Substitutions in a minibinder against a deazaflavin-dependent oxidoreductase

The target is a nitroreductase family deazaflavin-dependent oxidoreductase.

Target sequence: MSDTAATSPTPEPAEAPHYRKPGVFTRKVFNQLVALATRAGISVLGSRVLEVRGRVSGEPRRTPVNLLTLDGREYLVSPRGHSQWVRNARAAGGELDLLLGRSRSHYRATELADDVKVPVLRAYLRRWKAEVGVFFDGVGPDSTDEELAAIAPRHPAFVLEKIG

Starting binder sequence: SEAEKELERMDASLQKQVDKLIKEEDSLSEKDLGEETLKLIYIFLKIQVKEARINGWKPSADELGAFYGKFLQKYSKEETKSLFAQLFQ

None of these binders has been made or assayed, so every structure and binding effect here is a computed prediction.

Mutant 1. The starting binder is our first template, the best design so far. L40S replaces a helix 2 leucine that only grazes target L33. I'd call L40S a predicted loser for binding, so the template stays. The mutant cannot be placed on the target with confidence. So light a contact hardly explains that; perhaps the leucine supports the binder's own fold, which a small, polar serine would do poorly.

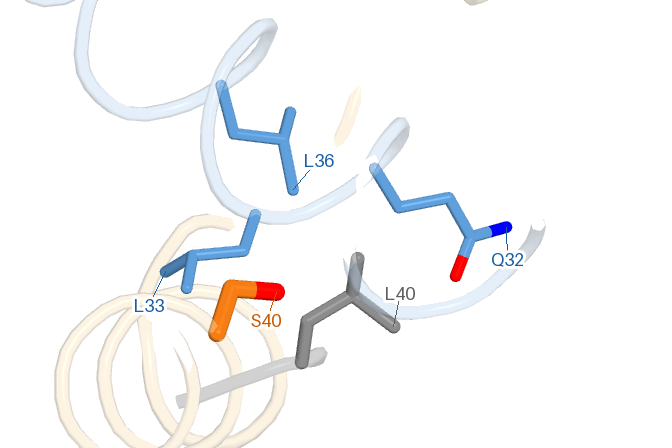
L40S near target Q32, L33 and L36, with the old side chain gray, the new one orange and target residues blue. Dashes in these pictures mark polar contacts in a single prediction; the text counts only contacts that most of the models share.

Mutant 2. D11K reverses the charge of a helix 1 residue resting against target F25. This variant is predicted to bind more avidly than the template, and it takes over that role. Lysine still meets F25, but the binder shifts: its E25 forms a salt bridge with target R62, its Q48 hydrogen-bonds to target T26, and its W57 reaches target H18. A long, positive side chain may suit the aromatic ring better than a short acid does.

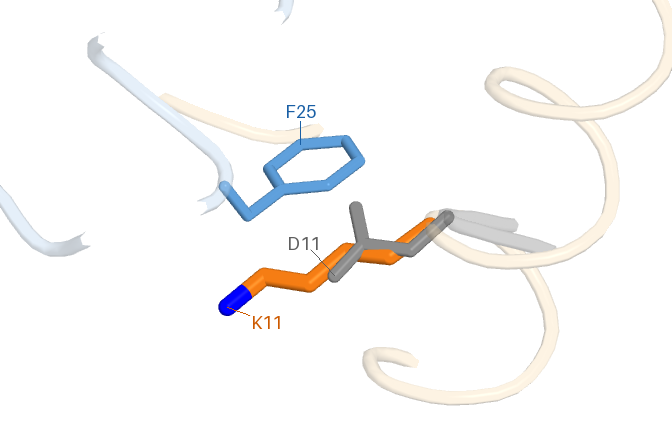
D11K beside target F25, with the old binder laid onto the new pose.

Mutant 3. D62F puts an aromatic ring in helix 3, where the aspartate has no consistent target contact. Of the template and this mutant, neither is the better predicted binder, so D62 stays. Binder F62, E63 and A66 all settle against target F30, while binder F71 leaves it and binder K70 loses its salt bridge to target E131. The gains and losses plausibly cancel.

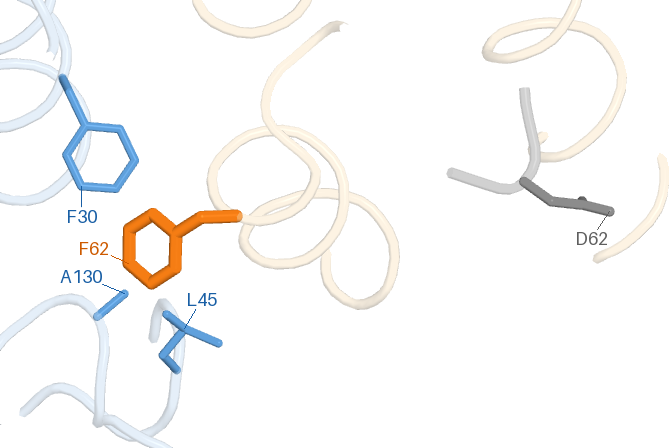
D62F with target F30, L45 and A130, the old binder superimposed on the new pose.

Mutant 4. K11Y exchanges the lysine lying on target F25 for tyrosine. According to the structural model, K11Y decreases binding, and we keep lysine. Tyrosine also touches F25, but the binder moves, separating its E25 from target R62 and its W57 from target H18. Pairing ring with ring apparently does not repay the change in placement.

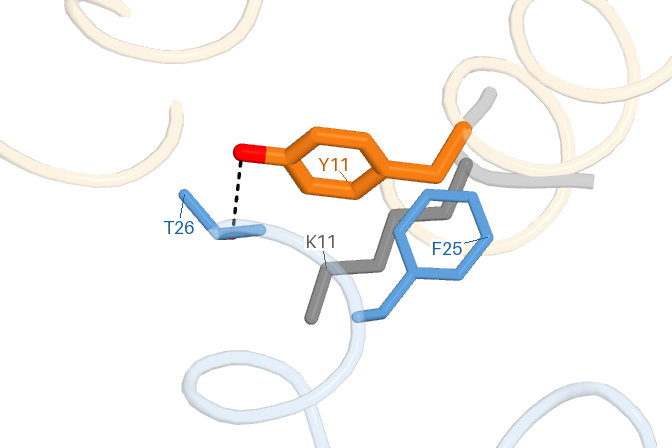
K11Y with target F25 and T26, the old binder superimposed on the new pose.

Mutant 5. L33F enlarges the binder's L33, a helix 2 leucine nestled against target R39 and A40. In this mutant, the modelled association is far weaker than in the template, which stands. No reliable bound arrangement emerges. Both side chains are hydrophobic, so the likely problem is shape: a broad, rigid ring may not fit where a branched leucine does.

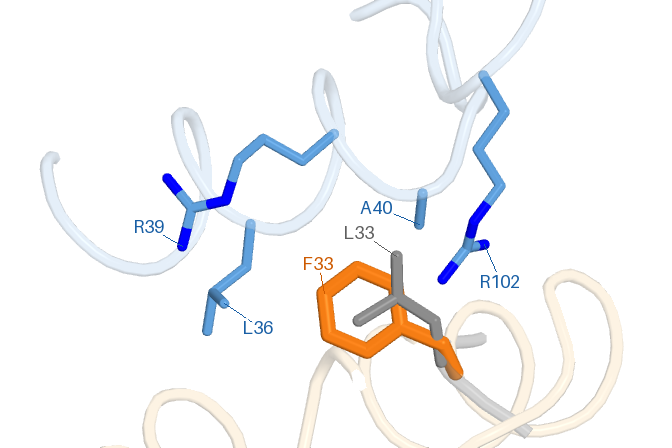
Binder L33F among target L36, R39, A40 and R102.

Mutant 6. K74I replaces a helix 3 lysine that leans on target I42. When you put K74I into the binder, predicted affinity holds, and the template is unchanged. Isoleucine keeps the contact with I42. Lysine has a hydrocarbon stem beneath its charged tip, and that nonpolar surface is probably all this contact uses.

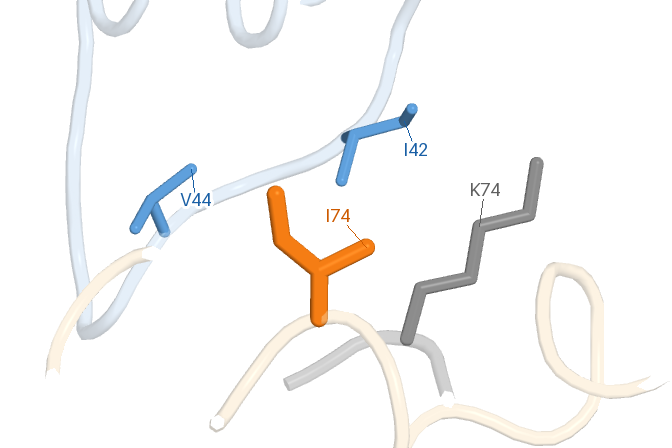
K74I beside target I42 and V44.

Mutant 7. Q48E turns a helix 2 amide, hydrogen-bonded to target T26, into an acid. I'd call Q48E neutral for predicted binding, and it is not carried forward. Glutamate retains the hydrogen bond and adds a salt bridge to target R20, while binder K70 loses hold of target V44 and E131. Those losses, or the cost of stripping water from the charges, may offset the new pair.

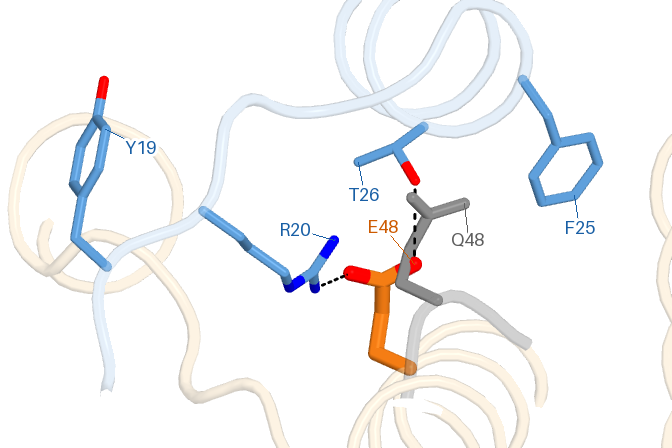
Q48E with target Y19, R20, F25 and T26.

Mutant 8. F67L trims a helix 3 phenylalanine that has no lasting target contact in the template. The mutant is expected to bind about equally well, so F67 remains. Leucine makes no lasting contact either. In this arrangement, the position seems able to take either hydrophobic side chain.

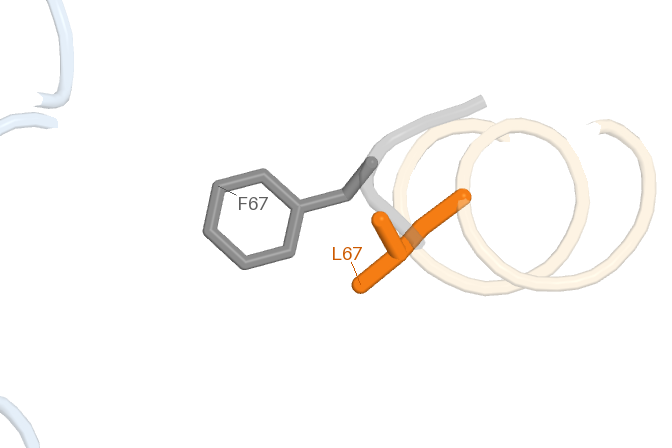
F67L, with the old binder laid onto the new pose and no target residue near enough to draw.

Mutant 9. K11I swaps the lysine on target F25 for a shorter, branched hydrocarbon. Of the two designs, the better predicted binder is the template, which we keep. Isoleucine still contacts F25, but the binder shifts and loses its links to target H18, V44 and R62, just as with tyrosine. Aspartate, tyrosine and isoleucine all reach the ring, so lysine's advantage may lie in its charge or flexibility and the placement these allow.

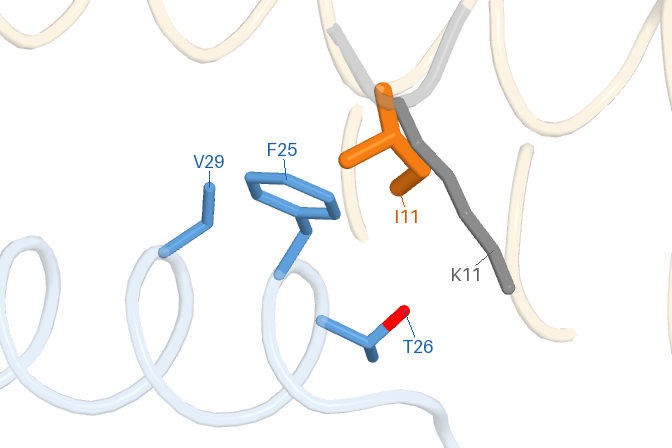
K11I with target F25, T26 and V29, the old binder superimposed on the new pose.

Mutant 10. L28E changes a binder loop residue whose backbone hydrogen-bonds to target R102. According to the structural model, L28E sharply decreases binding, and it is dropped. The complex is too uncertain to assign contacts. An acid near an arginine looks attractive, but the existing bond comes from the main chain, and the leucine may be what holds the loop in position to make it.

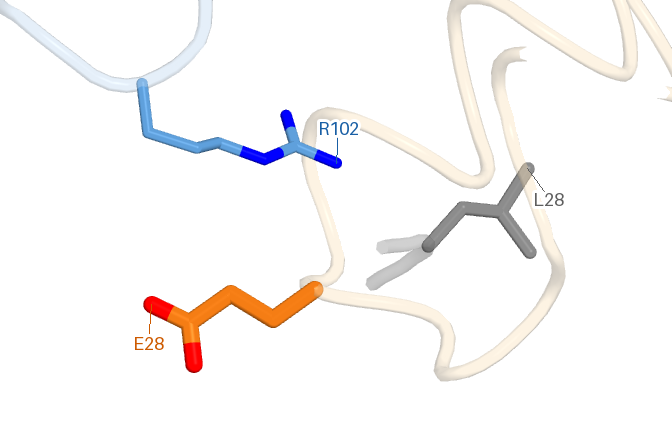
L28E near target R102, with the mutant laid onto the earlier design's pose.

Mutant 11. Q73W places tryptophan in helix 3, where glutamine just brushes target S43. In this mutant, computed binding is about as strong as in the template, so Q73 stays. The ring lies against target I42 and V44, a sensible hydrophobic match. The contacts do not explain why it brings no benefit.

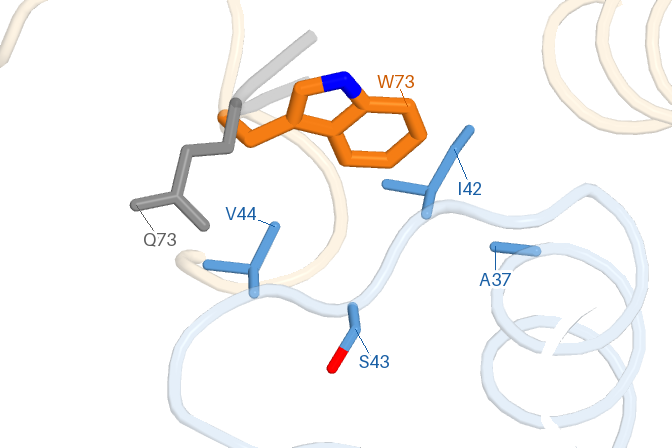
Q73W with target A37, I42, S43 and V44.

Mutant 12. E30D shortens a helix 2 glutamate that rests on target A40. When you put E30D into the binder, predicted affinity falls, and the template stands. Aspartate leaves A40 and forms a salt bridge with target R102, while the binder shifts and loses contacts with target H18, V44 and R62. Since the charge is unchanged, reach probably matters, although aspartate's poorer fit to helices could contribute.

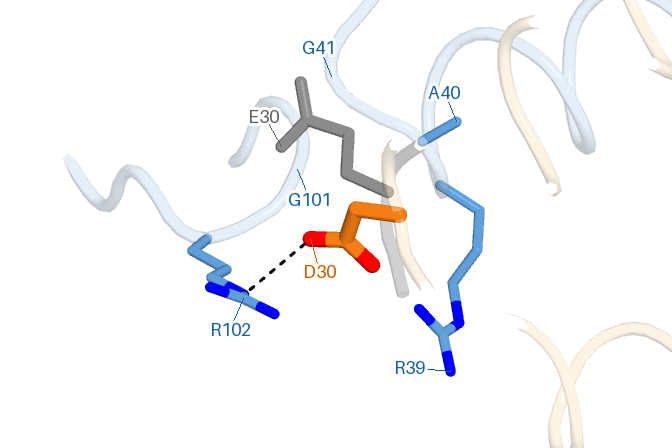
E30D with target R39, A40, G41, G101 and R102.

Mutant 13. Q15Y replaces a helix 1 glutamine that hydrogen-bonds to target Q32. I'd call Q15Y a loser for predicted binding, so glutamine stays. Tyrosine lies against target F25 and K28 and hydrogen-bonds to the latter, but the bond to Q32 disappears and the binder moves. Making room for the ring seems to cost more than it returns, including contacts with target H18, V44 and E131.

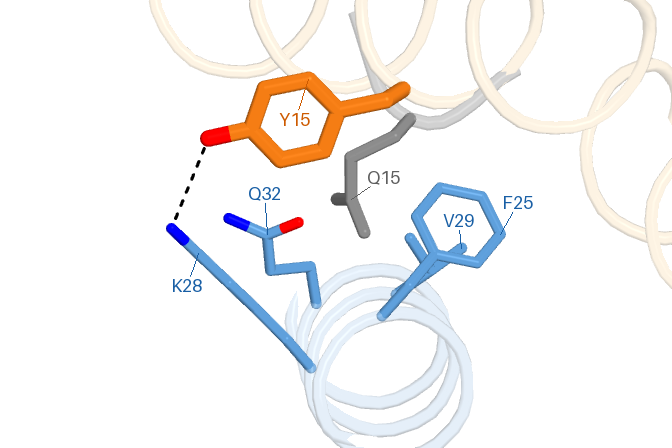
Q15Y with target F25, K28, V29 and Q32, the old binder superimposed on the new pose.

Mutant 14. K70A cuts back a helix 3 lysine that touches target V44 and forms a salt bridge with target E131. The mutant is predicted to bind far more avidly, and becomes the template, with D11K retained. Alanine only skims target I42, S43 and V44, but the binder resettles: its L38 meets target I42, its E63 meets target F30, and its E30 hydrogen-bonds to the backbone of target R102. The lysine's bulk may have been obstructing a better fit. Notice that its salt bridge goes, as does the one between binder E25 and target R62: a favorable-looking contact can be worth giving up.

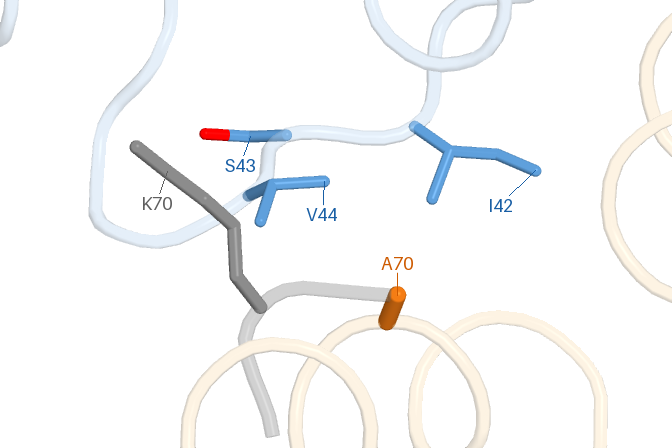
K70A with target I42, S43 and V44, the old binder superimposed on the new pose.

Mutant 15. I22E/T37V/E63I alters each helix. Binder I22 lies on target Q32 and L36, binder T37 on target L36 and A37, and binder E63 on target F30. Between template and mutant, the prediction favors neither, so the template stays. Each new residue keeps those partners, and binder E22 and D19 add hydrogen bonds to target Q32. These sites may be tolerant, or opposing effects may cancel; a combined mutant cannot tell us which.

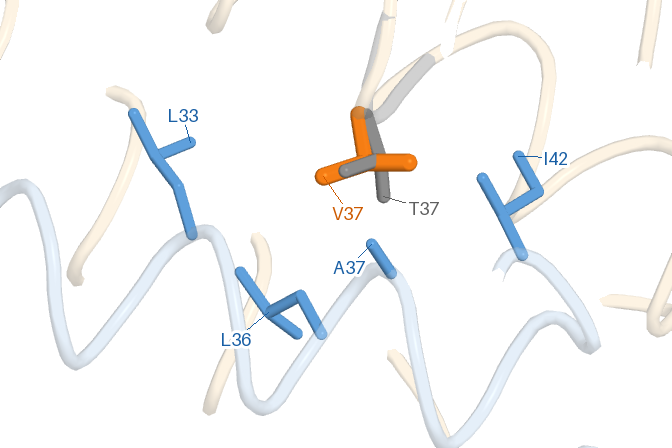
T37V with target L33, L36, A37 and I42.

Mutant 16. E30L/E51H/Q73S changes three polar residues. Binder E30 touches target A40 and hydrogen-bonds to the backbone of target R102; binder E51 grazes target T26; and binder Q73 now touches target I42 and hydrogen-bonds to the backbone of target S43. According to the structural model, the combination greatly decreases binding, and it is set aside. There is no trustworthy complex to inspect. Leucine's side chain cannot hydrogen-bond and serine may be too short, so lost backbone bonds are plausible culprits, but no single substitution can be blamed.

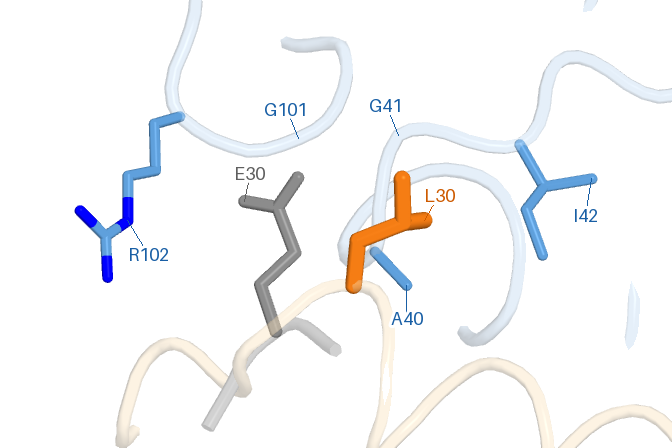
E30L with target A40, G41, I42, G101 and R102.

Mutant 17. E30M/L33Y/F44A lies entirely in helix 2. Binder E30 engages target A40 and R102, binder L33 meets target R39 and A40, and binder F44 spans target T26, V29, F30 and L33. In this mutant, predicted binding is weaker than in the template, which we retain. Methionine keeps glutamate's partners without the hydrogen bond, tyrosine trades target R39 for L36, and alanine reaches only target F30. Binder D26 also loses its salt bridge to target R39. Removing the broad phenylalanine contact looks costly, but positions 30 and 33 are each sensitive on their own, so any of the three could contribute.

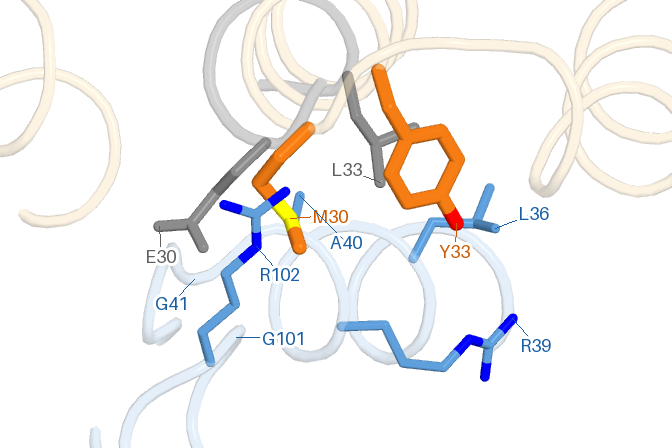
E30M/L33Y with target L36, R39, A40, G41, G101 and R102.

Mutant 18. D26E/D62F/E63I changes three acids. Binder D26 forms a salt bridge with target R39, binder D62 scarcely reaches target A130, and binder E63 rests on target F30. When you put these substitutions into the binder, predicted affinity rises, and all are kept. Binder E26 only brushes target R39, binder I63 stays on target F30, and binder F62 sits among target F30, L45, A130 and E131. Covering this largely nonpolar patch with hydrophobic side chains is a plausible explanation. Still, D62F alone is neutral in the earlier template, and E63I also appears in a neutral combination, so none earns individual credit.

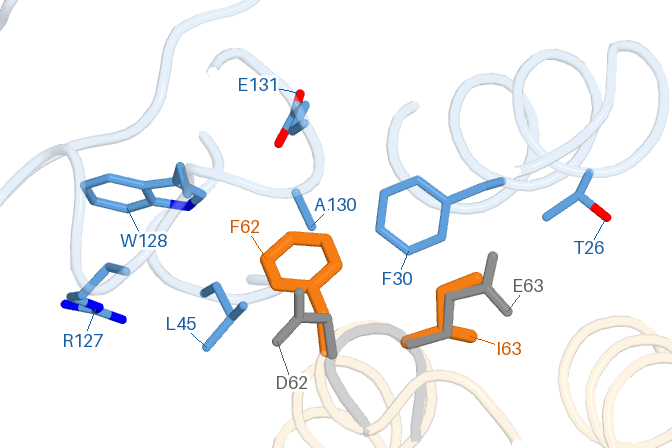
D62F/E63I with target T26, F30, L45, R127, W128, A130 and E131.

The best design overall is mutant 18, which carries D11K/D26E/D62F/E63I/K70A. It is predicted to bind far better than the start, and its interface is modelled with confidence.

Final binder sequence: SEAEKELERMKASLQKQVDKLIKEEESLSEKDLGEETLKLIYIFLKIQVKEARINGWKPSAFILGAFYGAFLQKYSKEETKSLFAQLFQ

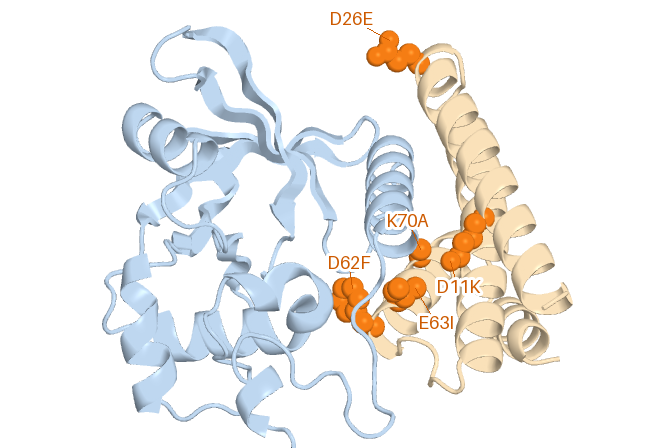
The whole final complex, with the target pale blue, the binder pale orange and side chains that differ from the start as orange spheres.

The predictions favor a binder that covers the target's hydrophobic helix face, from F25 to A40, and its neighboring loop at I42, V44 and L45. On the binder, helix 2 supplies L33, T37, L38, I41 and the broad ring of F44, flanked by V18, L21 and I22 on helix 1. In helix 3, they favor a small alanine at 70 and, in combination with E26, hydrophobic residues at 62 and 63. Binder position 74 accepts either lysine or isoleucine.

Around that core, the predictions favor lysine at binder position 11 against target F25, glutamine at 15 to bond with target Q32, and glutamate at 30 to reach target A40 and the backbone of R102. They disfavor replacing the binder's leucines at 28 and 40 with the polar residues tried, putting aromatic rings at 11, 15 or 33, and shortening the acid at 30. Avoid judging a substitution by an added salt bridge or larger side chain alone: here, the largest predicted gain comes from trimming a side chain, accompanied by a change in how the whole binder sits.